# Mutating a nanobody against a TIGR01244 family phosphatase

The starting design was a 124-residue nanobody that sat across a helix of its target, a TIGR01244 family phosphatase from Gammaproteobacteria. Nothing was measured in a lab: all structures were computed, and each effect was judged from the predicted interface.

Target: MSNKINIFKISNDYSVAEQIFPEDLTEIKAAGFLAVICNRPDHEEFSQPTADAIADKCKKLGILFYHIPVLNMPIEDESIIKQHLIVKKSDGPVLAYCRSGQRSTVIWHAGLGNKLQIFDK

Starting nanobody: QVQLQESGGGLVQAGGSLRLSCATSTHTDDYPFMAWFRQAPGKEREFVAVLLTLAGYTDYANSVKNRFTISRDNAKNTVYLQMNSLKPEDTAVYYCAAAKFPKDPRVAGEYNNWGQGTQVTVSS

Computed backbone of the complex, before any changes:
């Protein structure tokens, strides 16, 4: 069937996915994503494309790219704030990914709470 | 699929306290959203509290804010609900739930892993 990646829509402005590859970005562009955020540190797995490899393909397709790797648990407030500001300022939907999408999902919901006083678009 | 088992329910006088436990079959970080819901007779299952395990963030229903605290002990693979200043209105079956990708972590339908529940009865 389709080699389509699994994208979990969280809101109109924010979706999450498991690890993506450079060849997925044509589909991601066609789906209307303006920006991609990588929440995964490089070299977690041998077969993992680097963030730079994804960034290079994003640049060619006119997709904005940000690398906000989650290096430590619990996820740092600075990373949550930065990610939400990117989504808030974006003129279109944002796709975030990590190994499974779980870190990217948690970052979104953590930033919706009153603790960090972040506003969504 | 994670197995969830609640314990610690019982009968308590109004103003009293109870601590519920939710033992998990896997590490609590394996499910980034661990929540408590409750259901009183004849009512819909309602949100009580959620812990975002990877970020350490918590959220509460307004009706339990400042009285209930959700927490965890990773060494024991256990999530807790500390319930203080209990009221008769808190009488319900309490359920532990787990999810990976909820659109809204306060919504019961977003959870696909549930315990069997533990009864809490608060007498006036």

Numbering is sequential along each chain, not by an antibody scheme. The binder's Pro32, Phe33 and Leu52 covered the target helix around Val106 and His109. On one side, CDR2 paired the backbone of Leu54 with target Ile75 and hydrogen-bonded Tyr57 to target Asp77. On the other, Phe101 of CDR3 reached target Phe8 and Val16.

## Tyrosine 57 to histidine

The first mutant, tyrosine 57 to histidine, was classed as strongly affinity-reducing in the prediction. Besides bonding to Asp77, the tyrosine had rested against target Ile80, Ala110, Lys115 and Leu116. The mutant could not be placed reliably, so contacts cannot explain the loss.

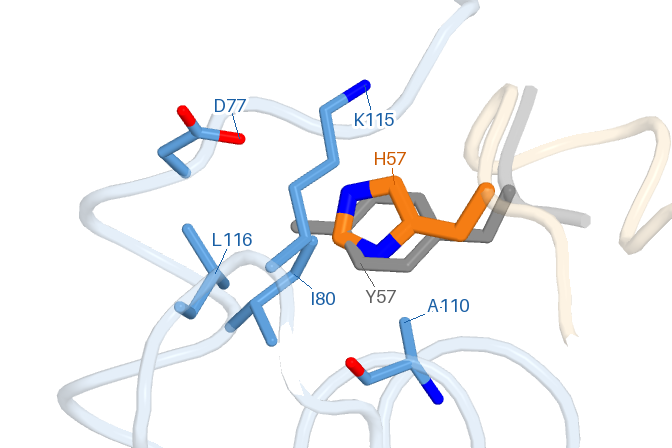
Tyrosine 57 to histidine near target Asp77, Ile80 and Lys115, with the old side chain gray, the new orange and the target blue. Dashes in these pictures mark polar contacts in a single prediction; a bond that most other predictions lack is treated as absent in the text.

## Leucine 54 to phenylalanine, alanine 55 to isoleucine, tyrosine 57 to histidine

This triple mutant showed much poorer predicted binding. Leu54 had nestled among target Met73, Gln102, Arg103 and Val106, and Ala55 had grazed target Pro74. Larger side chains may have crowded this area, but no dependable pose emerged, and the histidine alone had already produced a large drop.

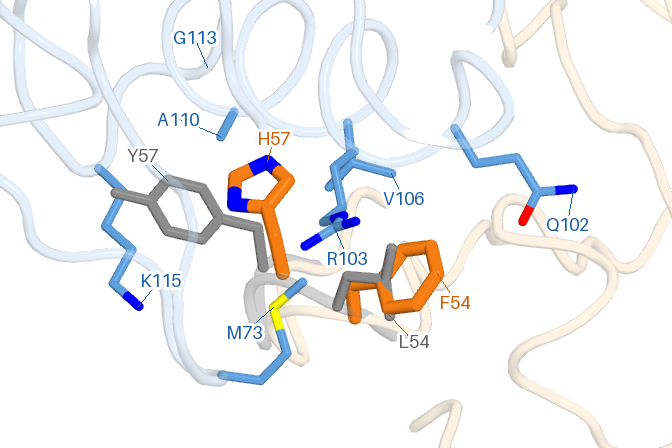
Leucine 54 to phenylalanine and tyrosine 57 to histidine, with target Met73, Val106 and Lys115.

## Aspartate 29 to leucine, phenylalanine 101 to glycine

The complex with this mutant was predicted to be far weaker than the incumbent, still the starting design. Asp29 had been peripheral, whereas Phe101 had covered target Phe8, Val16, Gly101, Gln102 and Thr105. Stripping that side chain is the likelier cause, though the pair was not separated and the pose was uncertain.

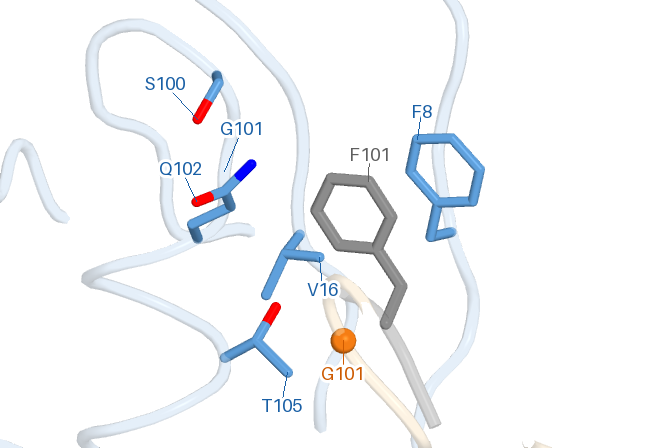
Phenylalanine 101 to glycine, overlaid on the earlier pose, near target Phe8, Val16 and Thr105.

## Aspartate 59 to glutamine, phenylalanine 101 to leucine

These two mutations brought a large predicted improvement and were carried forward. Unlike the aspartate, Gln59 hydrogen-bonded to the backbone of target His109, and the binder's Lys103 backbone also gained a bond to that histidine. Leu101 gave up target Val16 but kept the ring's other partners, suggesting that a smaller hydrophobe suited the site.

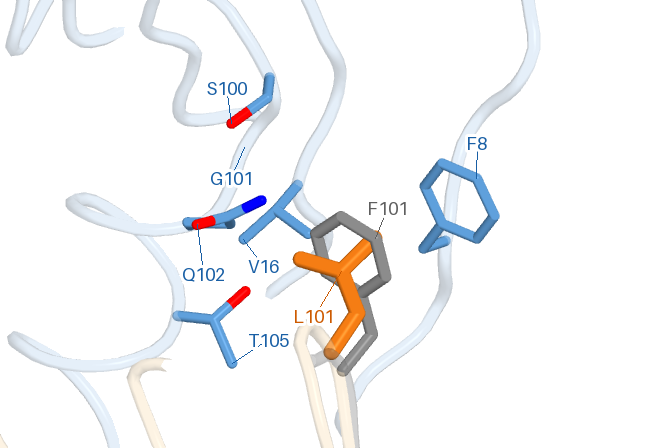
Phenylalanine 101 to leucine beside target Phe8, Val16 and Thr105.

## Glycine 56 to serine, leucine 101 to isoleucine, valine 107 to arginine

Introduced together, these mutations improved predicted binding and gave a new incumbent. The contacts do not say why: position 56 still brushed target Pro74, Ile101 kept the leucine's partners, and position 107 remained without a stable contact.

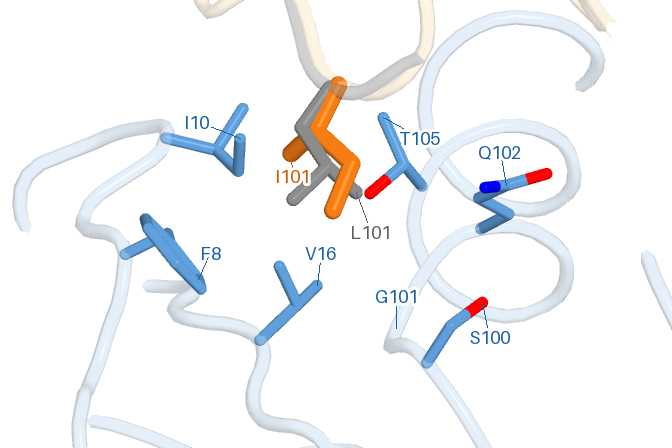
Leucine 101 to isoleucine among target Phe8, Ile10 and Thr105.

## Serine 56 to tyrosine, proline 105 to leucine

This mutant was classed as affinity-neutral in the prediction and was not kept. Tyr56 leaned more fully on target Pro74, and Leu105 took over the proline's contact with target His109. However, the binder's Gln59 and Lys103 lost their bonds to His109, so gains and losses may have cancelled.

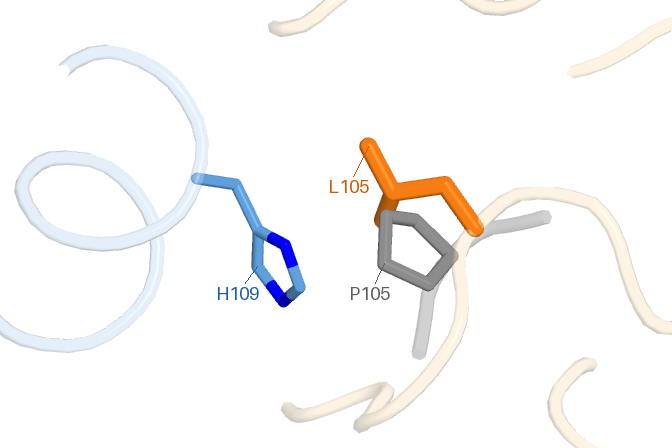
Proline 105 to leucine against target His109.

## Phenylalanine 33 to histidine, tyrosine 57 to aspartate

The variant with both mutations showed far poorer predicted binding. Phe33 had covered target Thr105, Val106 and His109, and histidine is a more polar lid; Asp57 would bring a like charge toward target Asp77. Either could have hurt, but no trustworthy pose was found.

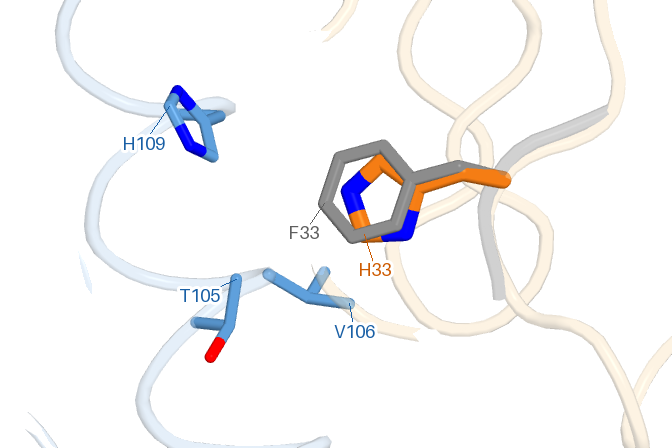
Phenylalanine 33 to histidine, overlaid on the earlier pose, with target Thr105, Val106 and His109.

## Glutamine 59 to aspartate

With this reversion, the complex was predicted to be about as tight as the incumbent, which stayed. The bonds from binder residues 59 and 103 to target His109 both vanished, so they appeared dispensable here. By inference, the earlier large gain owed more to leucine 101.

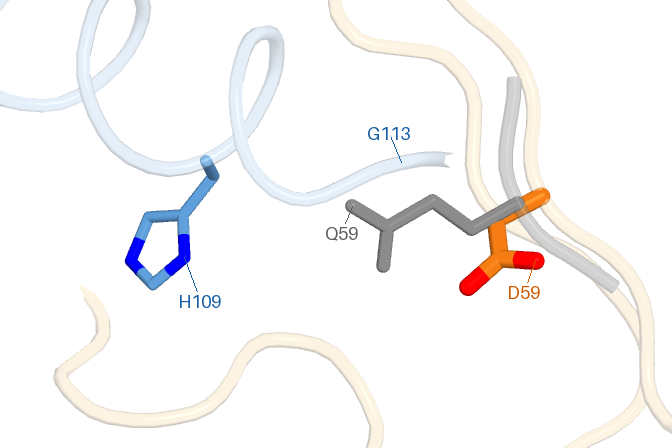
Glutamine 59 to aspartate near target His109 and Gly113.

## Aspartate 30 to serine

Changing aspartate 30 to serine left predicted binding essentially unchanged, and the aspartate stayed. Both side chains only skimmed target Gln102 at the rim of the interface.

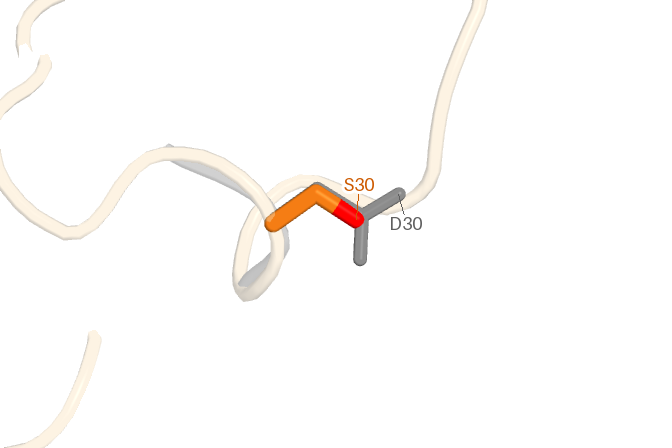
Aspartate 30 to serine, with no target residue near enough to draw.

## Aspartate 30 to isoleucine, tyrosine 57 to leucine

Together, these mutations severely impaired predicted binding. Ile30 remained marginal. Leu57 kept target Ala110 and Lys115 but lost Ile80 and Leu116, and could not hydrogen-bond to Asp77. That points to position 57, although it was not isolated.

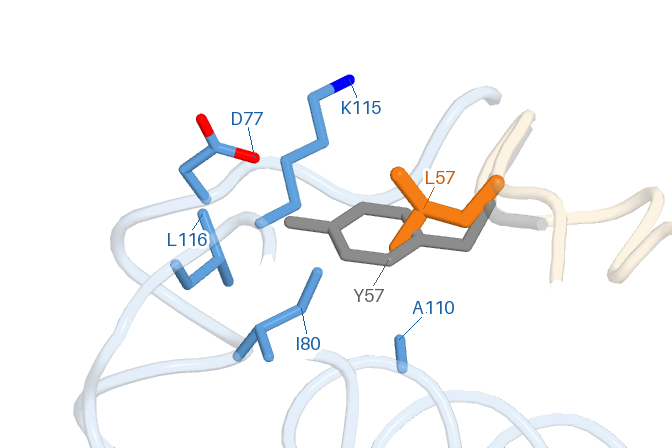
Tyrosine 57 to leucine, with target Asp77, Ala110 and Lys115.

## Alanine 55 to serine

This mutant was classed as affinity-reducing in the prediction. The alanine had lightly touched a nonpolar cluster of target Pro74, Ile75, Ile80, Val106 and Ala110. Serine lost Ile80 and probably left a hydroxyl poorly satisfied there. Farther away, the binder's Lys103 let go of target Ile10 and its bond to His109.

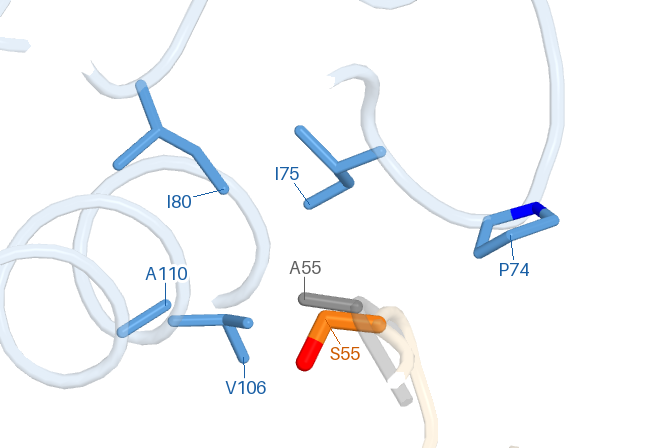
Alanine 55 to serine among target Pro74, Ile75 and Val106.

## Leucine 52 to threonine

The threonine variant showed much poorer predicted binding. Leucine had spanned target Val106, His109 and Ala110, whereas threonine only grazed Val106. The shorter, more polar side chain apparently could not cover the helix, and the binder's Tyr57, Gln59 and Lys103 also lost contacts.

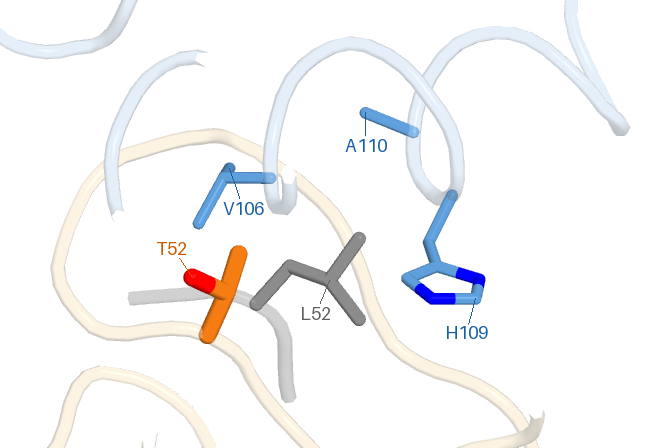
Leucine 52 to threonine facing target Val106, His109 and Ala110.

## Leucine 52 to isoleucine, serine 56 to threonine

This complex was predicted to be far less tight than the incumbent. Ile52 missed target Ala110, Thr56 added only a faint touch on target Lys115, and the binder's Leu54 lost its packing against target Ile75 and Arg103. Branching close to the backbone at position 52 may have unsettled CDR2, though the threonine could have contributed.

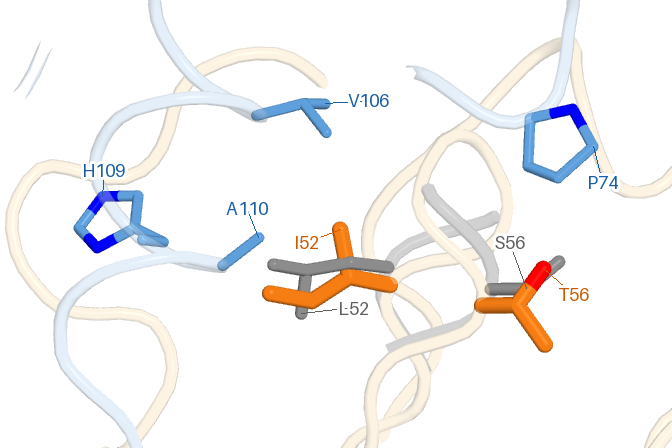
Leucine 52 to isoleucine and serine 56 to threonine, with target Pro74, Val106 and Ala110.

## Leucine 52 to isoleucine, tyrosine 57 to threonine, lysine 100 to serine

The predicted outcome of these three changes was a steep decline. Ile52 again missed target Ala110, and Leu54 lost the same packing. Thr57 dropped the bond to target Asp77 and scarcely reached the surface. Ser100 hydrogen-bonded to target Gln102, where the lysine had merely rested, but this evidently did not compensate.

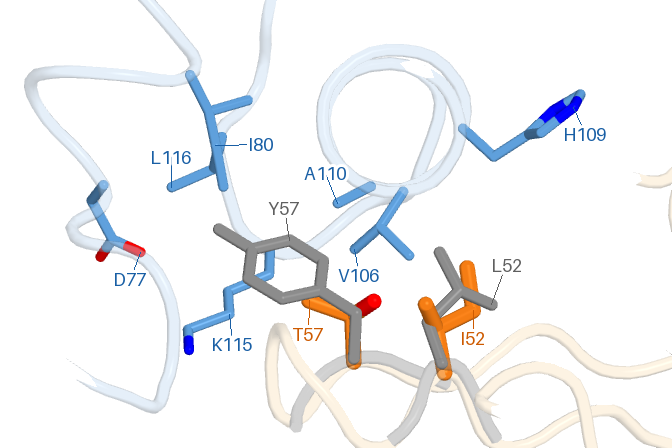
Tyrosine 57 to threonine and leucine 52 to isoleucine, with target Asp77, Val106 and Ala110.

## Tyrosine 57 to histidine

Introduced into the current incumbent, tyrosine 57 to histidine improved predicted binding and was kept. His57 retained the bond to target Asp77 and the packing with Ala110, Lys115 and Leu116, giving up Ile80. The contacts do not explain the gain. The same mutation had been very damaging in the starting design, so its effect apparently depended on the changes since made at binder positions 56, 59, 101 and 107.

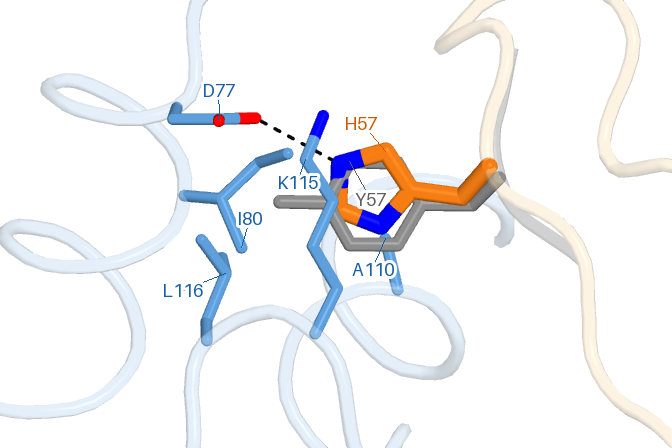
Tyrosine 57 to histidine beside target Asp77, Lys115 and Leu116.

## Phenylalanine 33 to threonine, isoleucine 101 to glutamine

This mutant was classed as strongly affinity-reducing in the prediction. Both mutations put polar groups where hydrophobes had been, one over target Val106 and the other beside target Phe8. That is a plausible cause, but the placement was too uncertain to apportion blame.

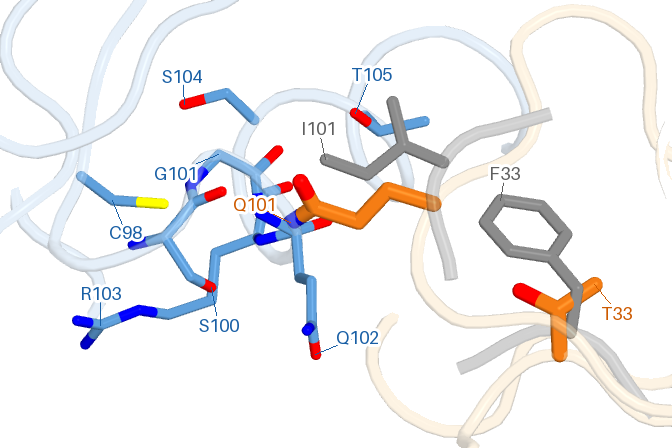
Isoleucine 101 to glutamine and phenylalanine 33 to threonine, overlaid on the earlier pose, near target Gly101, Gln102 and Thr105.

## Lysine 100 to leucine, proline 102 to asparagine, proline 105 to serine

This variant showed far poorer predicted binding. Lys100 had lain against target Gln102, and both prolines had engaged target His109, Pro102 through its backbone. Removing them may have loosened CDR3, although there was no reliable pose to check.

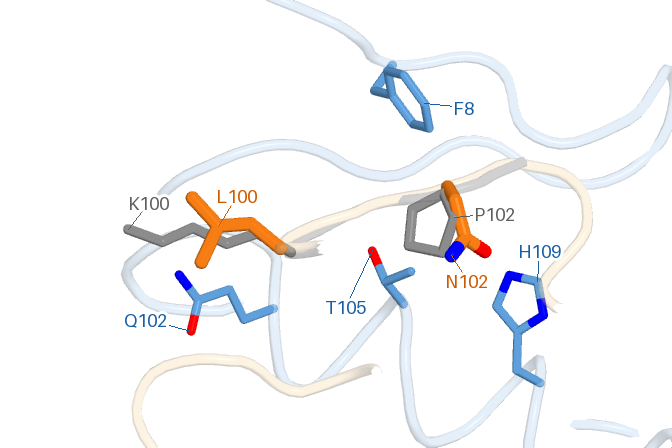
Proline 102 to asparagine and lysine 100 to leucine, with target Phe8, Gln102 and His109.

## What the target wants from a binder

The best design carried Ser56, His57, Gln59, Ile101 and Arg107. Its interface was confidently modelled, and its predicted binding was far better than at the start.

Final nanobody: QVQLQESGGGLVQAGGSLRLSCATSTHTDDYPFMAWFRQAPGKEREFVAVLLTLASHTQYANSVKNRFTISRDNAKNTVYLQMNSLKPEDTAVYYCAAAKIPKDPRRAGEYNNWGQGTQVTVSS

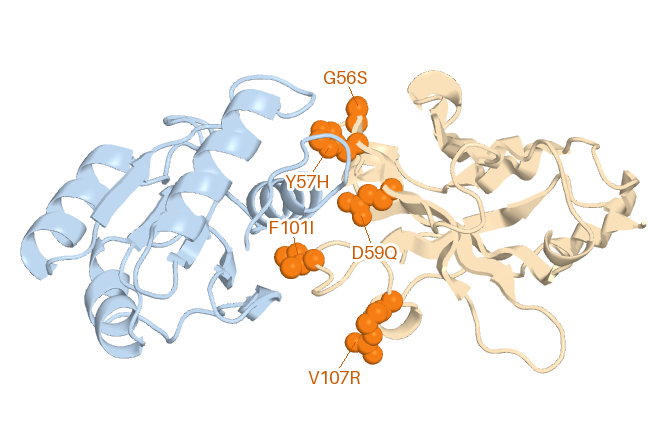
The final complex, target pale blue and binder pale orange, with side chains that differ from the start as orange spheres.

The predictions favor nonpolar cover for the target helix around Val106, His109 and Ala110. The clearest preferences were binder leucine at 52 and alanine at 55. Phe33, Leu54 and Pro102 also carried the interface and look worth keeping, though they were only changed alongside other residues. Beside target Phe8, binder position 101 did best with leucine or isoleucine. At position 57, the favored residue was a ring able to hydrogen-bond to target Asp77, with histidine preferred only in the later background. Binder positions 30 and 59 tolerated the single swaps tried.

The predictions argue against shortening or β-branching residue 52, putting polar groups at 33, 55 or 101, shrinking 101 to glycine, and removing the ring at 57, although many of these warnings rest on combined mutations.